# Side-chain replacements in an antibody against a winged helix DNA-binding protein

An aspartate on a helix of a bacterial winged helix DNA-binding protein lies amid the site considered here, hydrogen-bonded to the backbone of an antibody loop. Alanines and charged residues surround it. Every structure and change in binding described below comes from computation, not from measurement.

Target sequence: MPTLPELPSTLAKSPHFQVERVRRHTKDEVERTLAKHDSTMREYWILTCVDGEPMSQRQLSELLTIDASDMVRLIDNLENNNWVTRERDPKDRRRQIVAATKKGTKVLAKLAADVAEAEDRALEASSNKQLKSLRKLSQALDGDD

Starting antibody Fv: VH: QVQLQESGPGLVKPSETLSLTCTVSGFSISGDIWHWVRQAPGKGLEWLGVISPLGFTDYNTPFTSRLTISVDTSKNQFSLKLSSVTAADTAVYYCARLLVLYGGHWGQGTLVTVSS VL: EIVLTQSPDFQSVTPKEKVTITCRASQSISKYLHWYQQKPDQSPKLLIKHASQLLSGIPSRFSGSGSGTDFTLTINSLEAEDAATYYCQQMLSRPYTFGQGTKLEIK

Folding the sequences together gives this model.
Amino acid sequence: MPTLPELPSTLAKSPHFQVERVRRHTKDEVERTLAKHDSTMREYWILTCVDGEPMSQRQLSELLTIDASDMVRLIDNLENNNWVTRERDPKDRRRQIVAATKKGTKVLAKLAADVAEAEDRALEASSNKQLKSLRKLSQALDGDD
Amino acid sequence: QVQLQESGPGLVKPSETLSLTCTVSGFSISGDIWHWVRQAPGKGLEWLGVISPLGFTDYNTPFTSRLTISVDTSKNQFSLKLSSVTAADTAVYYCARLLVLYGGHWGQGTLVTVSS
Amino acid sequence: EIVLTQSPDFQSVTPKEKVTITCRASQSISKYLHWYQQKPDQSPKLLIKHASQLLSGIPSRFSGSGSGTDFTLTINSLEAEDAATYYCQQMLSRPYTFGQGTKLEIK
């Protein structure tokens, strides 16, 4: 039997609060899944980005909206696992380019499959229409820029 | 609407390789992970394995030495090869989208008979 | 490997009766169990996802319940078209596994 009071109506109807509830619900399951590989959601995002094309730390920070100090720590962890390497930017030797290693690419393929399964579990109550709407909302944020 | 369709030979000789292709229509194969399942006549369902668009595969334990699943994203297809077949491999083979997030889908199934 | 054991294996039933099929998992699978219906010469059809969530287009006489290791599929008032084999499936972890099936026939 639940012992907690119901959410106030103004919060329950608030789009900001609704988005936060969905974010937390998916984050918890995805993080739990990635923890089995000694990794985190943000490390997975970084690895995914650099597997397609090497990127600078600044580009990653801007693309993923992760502040510079956190980005340094996340990349350090990925490098310690030998999933990425840092190389000097050929056009600016003071900058570093992050690239996936062969090990990192192989690990990413497994992580991506595990994340797909975790998302399936986390969004268990969702319909195809709701998920399509979520994607459209997310894409609208990019298109308005 | 998403549809999956198996294709390939319905008769395979013992010791040869069973080869099937699944064509996905109405949805990009890059958007999910994909499965093969089989059912011997009069028997239950047996999960064979999964493939992701990035090429990750995981196979059910009895098949790890004989099964290869592959993907061709340009053709929106994924495929199964089962080597060294015996009569025990006679079954209806299904390709499937087993994750239910996007609704779950099964092909019609194709009977593959292993016989001389 | 997570083993799913269904009960009964076979049941001959009278129309309009309530039918209960059980699925027991060898370890906890939380609520990550699905129910399928398979008619002769057809592919399996998903009825219920995540133990209790009825798919769109499935008659409301079907319901599911359970969590952890013990799960139940219920048909509240059997109709002739419900004669089929029913499978439970877990999707908590690979390898994904199915129950052995429960065949329902009409008396």

The prefixes H: and L: mark the antibody's heavy and light chains, and target residues have no prefix. Numbering is sequential along each chain and follows no antibody convention.

## H:V100N + L:Q53D + L:Y96R

In this mutant, predicted recognition of the target is far poorer, and no reliable complex emerges. Originally, the backbone of H:Val100 bonds to the central aspartate, Asp120, while L:Gln53 rests on Ala125 and L:Tyr96 hydrogen-bonds to Glu117. Placing an acid near Glu124 or removing the ring beside Glu117 may be costly, but the effects cannot be separated.

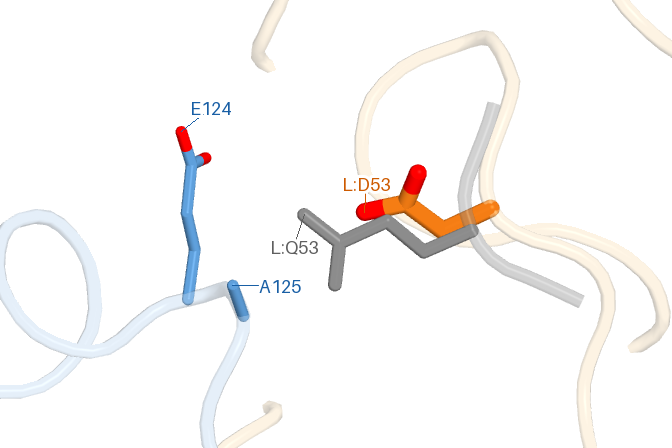
L:Q53D beside Glu124 and Ala125, with the old side chain gray, the new one orange and target residues blue. Each close-up shows one of several predicted models, with close polar atoms joined by dashes; the text counts only contacts that most of the models share.

## L:K31D + L:Y32R

The L:K31D + L:Y32R change is predicted to hurt binding severely, leaving no dependable pose. In the starting CDR-L1, L:Lys31 grazes Glu124 and L:Tyr32 lies against Arg121. Each replacement would bring like charges together, so repulsion is a plausible cause.

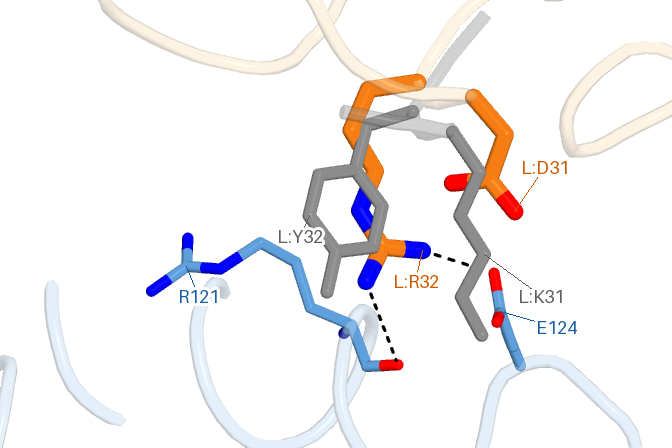
L:K31D and L:Y32R with Arg121 and Glu124.

## H:V100Y + H:Y102E + L:Q53N

There is reason to expect that these three replacements make binding much weaker. The original CDR-H3 uses the backbone of H:Val100 and H:Tyr102 to bond to Asp120 and Asn128, and L:Gln53 touches Ala125. A bulky ring or an extra acid might displace that loop, although the mutant's placement is too uncertain to tell.

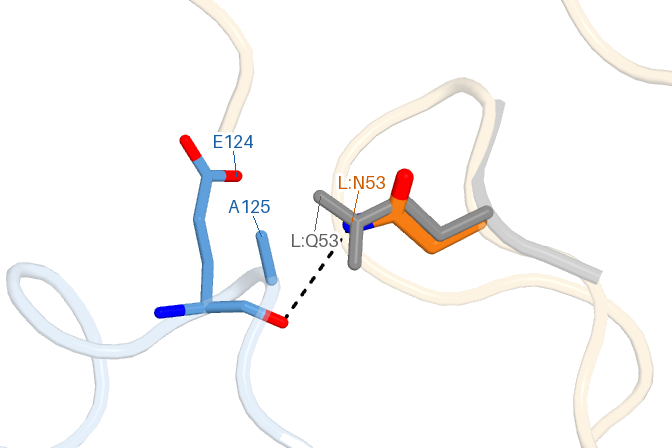
L:Q53N near Glu124 and Ala125.

## H:F56K + L:H50G + L:Y96K

With H:F56K + L:H50G + L:Y96K, modelled recognition is far poorer, and the antibody finds no convincing position. Three rings disappear together: H:Phe56 from Ala109, Lys110 and Ala113, L:His50 from Glu124, and L:Tyr96 from Glu117. Small alanines leave a helix face open to a broad nonpolar side chain. Lysine probably covers it poorly, especially beside Lys110, though any of the three losses could matter.

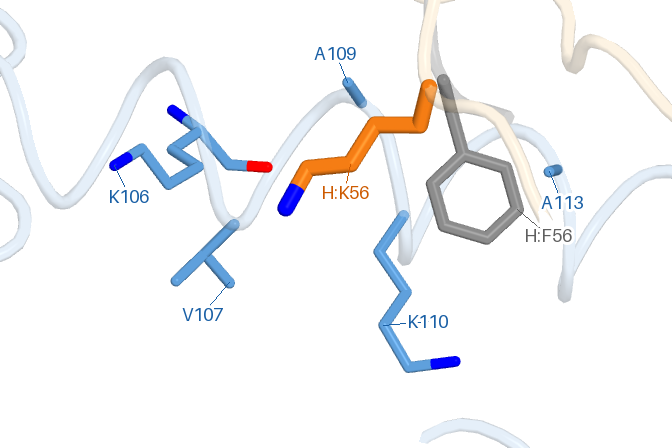
H:F56K laid onto the earlier design's pose, by Ala109, Lys110 and Ala113.

## H:L54I + H:L101K

This pair of replacements greatly hurts predicted binding. H:Leu54 normally meets Ala109, while H:Leu101 fits against Asp120, Leu123 and Leu131. Lysine may suit the two target leucines poorly, or isoleucine's branch near the backbone may disturb CDR-H2. No trustworthy structure is available to decide, and the starting antibody remains the best design so far.

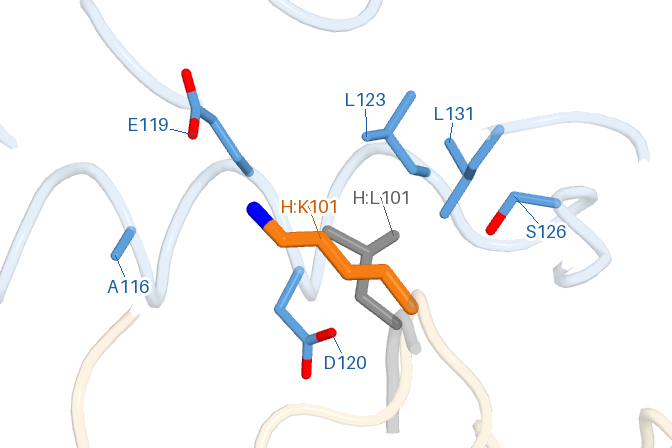
H:L101K among Asp120, Leu123 and Leu131.

## H:I33L + L:Q53T

H:I33L + L:Q53T can be expected to make binding stronger. In CDR-H1, H:Ile33 touches only Glu117, whereas leucine also reaches Ala113. Threonine at L:53 preserves the contact with Ala125. Moving the branch of H:33 outward seems to improve its fit against the helix, though neither replacement is tested alone. Both are carried forward.

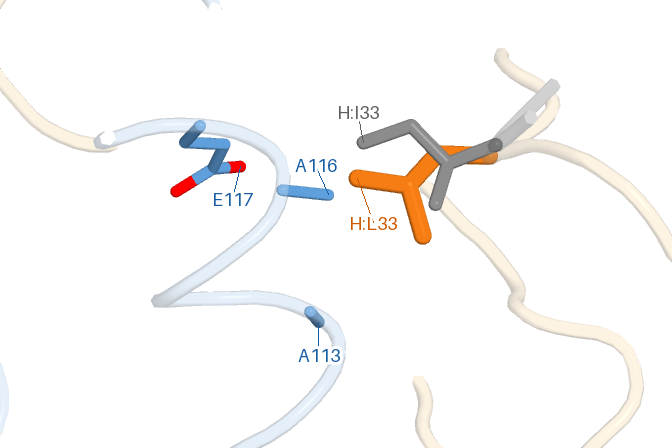
H:I33L facing Ala113, Ala116 and Glu117.

## H:L54S + H:L99G

In the H:L54S + H:L99G mutant, computed recognition is poorer than in the best design so far. H:Leu99 spans Ala116, Glu117 and Asp120, but glycine only brushes Asp120. Serine at H:54 likewise keeps little of leucine's contact with Ala109. H:Leu33 picks up Ala116, apparently too little to repay the lost packing, so both original leucines stay.

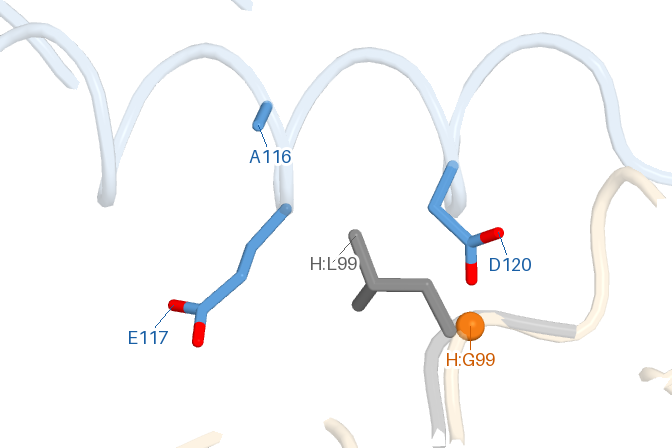
H:L99G opposite Ala116, Glu117 and Asp120.

## H:L101R + H:Y102D

The H:L101R + H:Y102D change is roughly neutral for predicted binding. Arginine keeps the backbone bond to Asp120, still lies along Asp120 and Leu131, and adds a salt bridge to Asp120, but it gives up Leu123. H:Tyr102, which now rests on Leu131, becomes an aspartate that scarcely reaches Asn128. Gains and losses may cancel, and the pair is not kept.

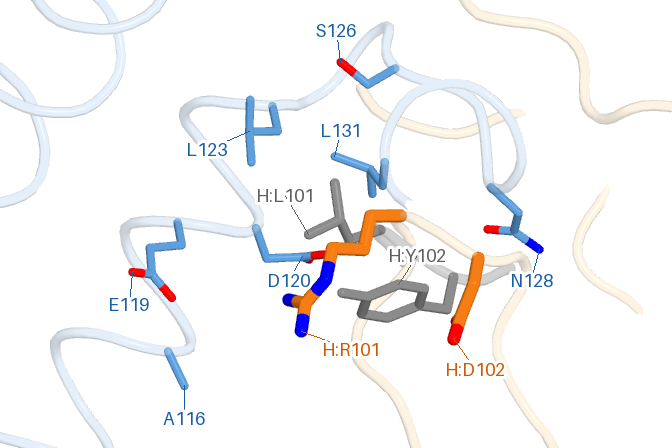
H:L101R and H:Y102D with Asp120, Leu123, Asn128 and Leu131.

## L:T53N + L:M91D

These two replacements are expected to make binding neither stronger nor weaker. Asparagine exchanges threonine's packing on Ala125 for a hydrogen bond to the Glu124 backbone, and H:Leu33 gains contact with Ala116. However, L:Met91, at the fringe of Arg121, becomes an acid close to Asp120. Repulsion may offset the new contacts, and the design is left as it stands.

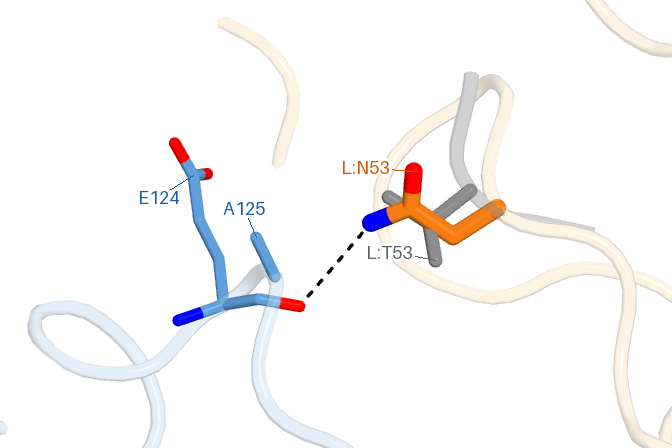
L:T53N next to Glu124 and Ala125.

## H:L33Y + L:Y32L

In this mutant, predicted recognition is far poorer, with no well-defined complex. H:Leu33 fits against Ala113 and Glu117, where tyrosine may be too large. At L:32, leucine removes a flat ring from Arg121, and such rings are good partners for arginine. Either replacement could explain the result.

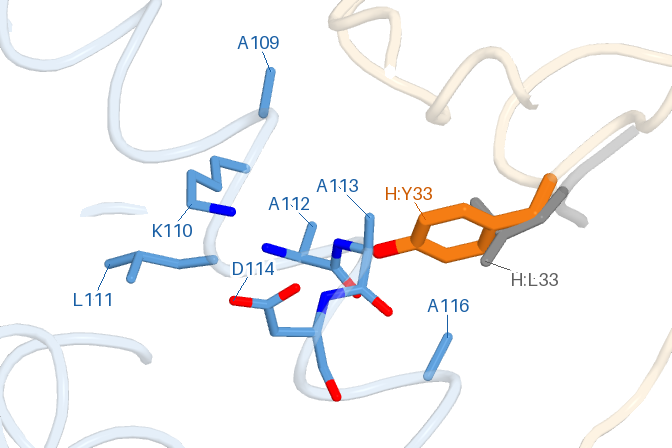
H:L33Y laid onto the earlier design's pose, near Ala113, Asp114 and Ala116.

## H:Y102T + L:H50R + L:Y96R

This triple change is computed to hurt binding badly, and its new contacts cannot be assigned. Beforehand, H:Tyr102 touches Leu131, L:His50 lies against Glu124 and bonds to its backbone, and L:Tyr96 bonds to Glu117. Arginines would complement both glutamates in charge, but perhaps not in shape. One at L:96 might also repel L:Arg94, which already engages Glu117.

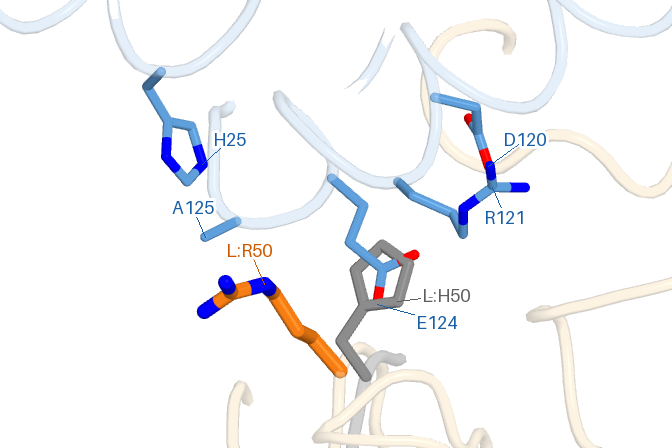
L:H50R with Asp120, Arg121, Glu124 and Ala125.

## H:Y102K + L:T53N

There is reason to expect that H:Y102K + L:T53N strengthens binding. Asparagine hydrogen-bonds to the backbone of Ala125, where threonine only packed. Lysine gives up tyrosine's contact with Leu131 and finds no lasting partner. Meanwhile H:Val100, L:Tyr32 and L:Lys49 close around Glu124, although L:His50 loses its bond to that residue's backbone.

An amide suits the exposed backbone of a loop, and lysine may favor this acidic site from a distance. Their shares are unknown, and both enter the best design so far.

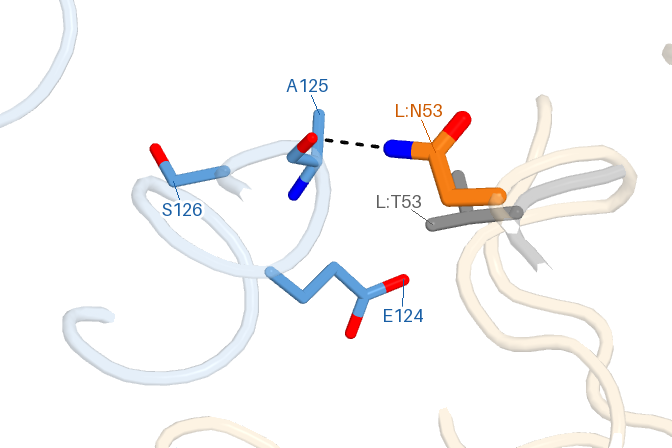
L:T53N alongside Glu124, Ala125 and Ser126.

## H:P53T + H:V100T

With H:P53T + H:V100T, modelled recognition is better. Threonine resembles valine in shape but carries a hydroxyl, and H:Thr100 adds a hydrogen bond to Asp120 while retaining the backbone one. Glu124 loses its packing with H:100 and L:Tyr32 and its contacts with L:Lys49, but gains a salt bridge to L:Lys31 and a bond from L:Asn53 to its backbone. L:His50 now meets Asp120.

Neither residue at H:53 makes steady target contact, though removing proline could act through loop shape. Both replacements are retained.

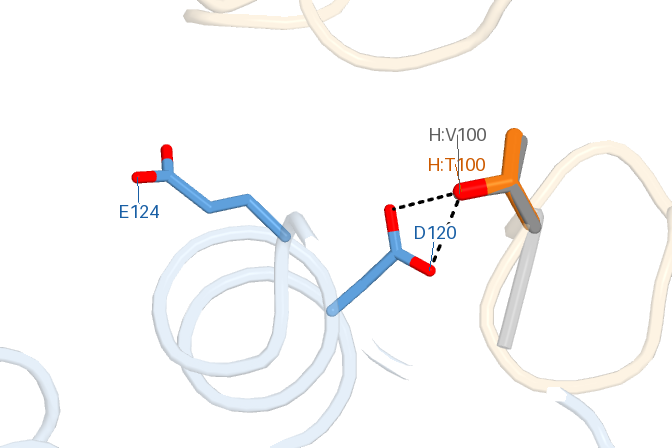
H:V100T with Asp120 and Glu124.

## H:L99R + H:K102T + L:N53T

Together, these replacements sharply hurt predicted binding and yield no credible pose. H:Leu99 sits against Ala116, Glu117 and Asp120, where arginine may lack room despite the attractive charges. Threonine at L:53 removes the amide that bonds to the Glu124 backbone. H:Lys102 only skims Asn128, so contacts say little about its part.

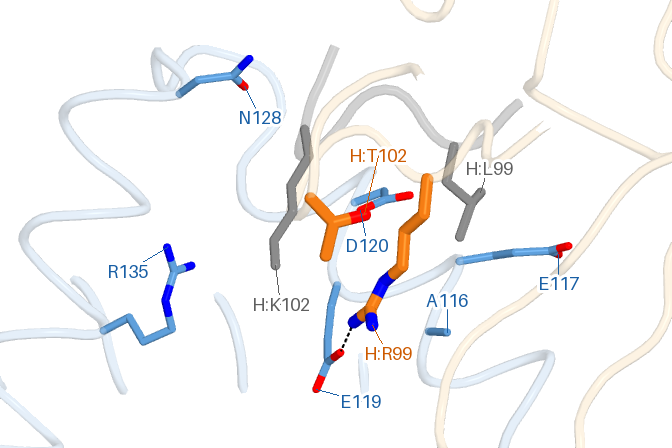
H:L99R and H:K102T with Ala116, Glu117, Asp120 and Asn128.

## H:T100H + L:R94D

H:T100H + L:R94D is expected to make binding much weaker, and the bound arrangement is unresolved. Despite lying near Lys110, L:Arg94 forms salt bridges with both Asp114 and Glu117, and aspartate would probably turn that attraction into repulsion. Histidine at H:100 also puts a larger ring in place of the hydroxyl bonded to Asp120.

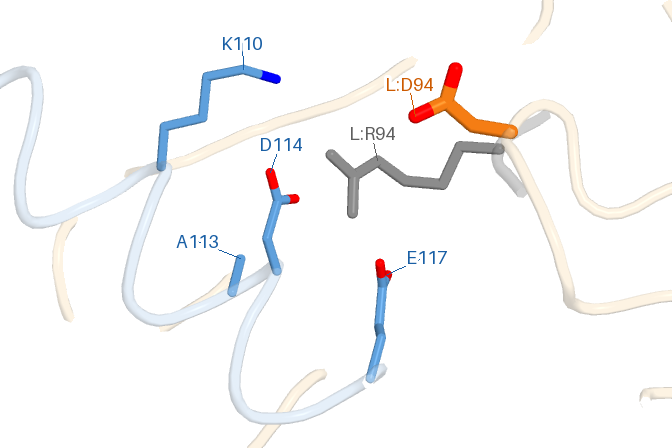
L:R94D laid onto the earlier design's pose, by Lys110, Asp114 and Glu117.

## H:T100N + L:Y32H + L:Y96F

In this mutant, predicted recognition is better, and all three replacements are kept. L:His32 preserves tyrosine's packing on Arg121 and also touches and hydrogen-bonds to Glu124. L:His34 and L:His50 gain bonds to the same glutamate, which loses its links to L:Lys31 and L:Asn53. L:His50 also leaves Asp120.

H:Asn100 keeps only the backbone bond to Asp120, and L:Phe96 packs against Glu117 in place of tyrosine's hydrogen bond. The histidines around Glu124 plausibly outweigh these losses, though no replacement is isolated. Since H:Asn100 is tolerated here, its companions may have been the trouble in the first mutant.

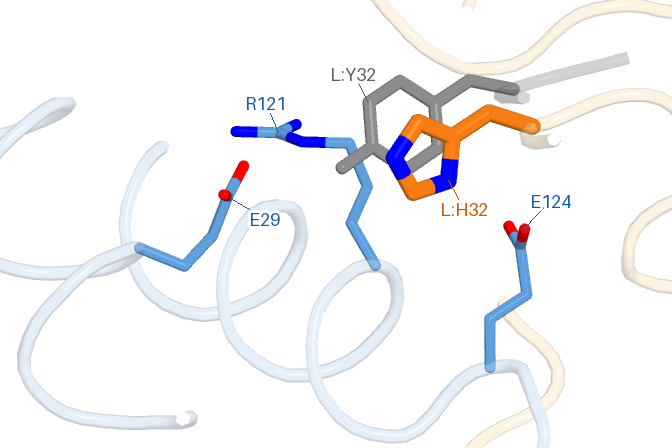
L:Y32H with Glu29, Arg121 and Glu124.

## H:L33Q + H:L54F + H:F56R

The H:L33Q + H:L54F + H:F56R change is predicted to hurt binding greatly, giving no reliable complex. H:Leu33, H:Leu54 and H:Phe56 jointly cover Ala109, Lys110, Ala113 and Glu117. Glutamine and arginine bring polar groups to the alanines, arginine may repel Lys110, and phenylalanine at H:54 may crowd Ala109. None is adopted.

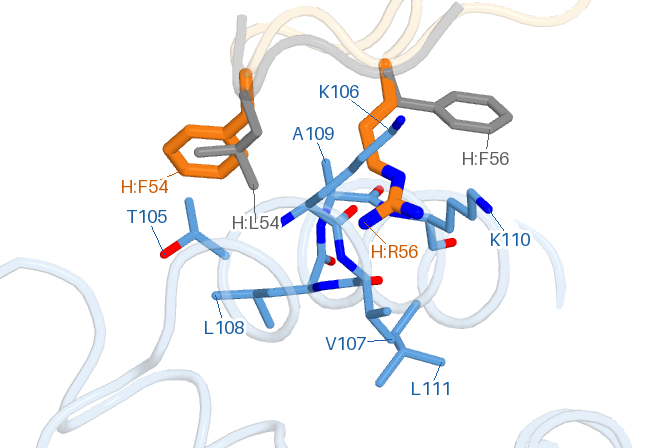
H:L54F and H:F56R laid onto the earlier design's pose, near Lys106, Ala109 and Lys110.

## The resulting design and the preferences of the site

The best design overall carries H:I33L + H:P53T + H:V100N + H:Y102K + L:Y32H + L:Q53N + L:Y96F. It is predicted to bind far better than the starting antibody, and its interface is modelled with moderate confidence.

Final sequence: VH: QVQLQESGPGLVKPSETLSLTCTVSGFSISGDLWHWVRQAPGKGLEWLGVISTLGFTDYNTPFTSRLTISVDTSKNQFSLKLSSVTAADTAVYYCARLLNLKGGHWGQGTLVTVSS VL: EIVLTQSPDFQSVTPKEKVTITCRASQSISKHLHWYQQKPDQSPKLLIKHASNLLSGIPSRFSGSGSGTDFTLTINSLEAEDAATYYCQQMLSRPFTFGQGTKLEIK

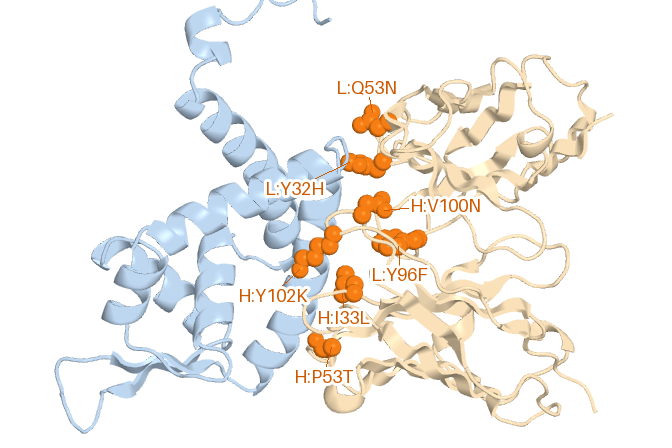
The whole final complex, with the target pale blue, the antibody pale orange and side chains that differ from the start as orange spheres.

Along the helix, the predictions favor nonpolar cover for Ala109, Ala113 and Ala116, supplied by leucines at H:33, H:54 and H:99 and phenylalanine at H:56. Asp120 is held by the backbone of H:100 and H:101. A compact polar residue suits the first, and the second calls for a side chain that reaches Leu131, such as leucine. H:102 need not be aromatic.

On the light chain, they favor arginine at L:94 for Asp114 and Glu117, a ring at L:96 with or without a hydroxyl, histidines at L:32, L:34 and L:50 around Glu124, and asparagine at L:53 for the target's loop backbone.

They disfavor mutants that put acids against the target's acids without compensation, strip the rings from L:32, L:50, L:96 or H:56, or greatly alter the size or polarity of the leucines covering the alanines. Because every mutant combines replacements, these preferences are inferences. Even on this acidic surface, added positive charge appears acceptable only where the side chain also fits.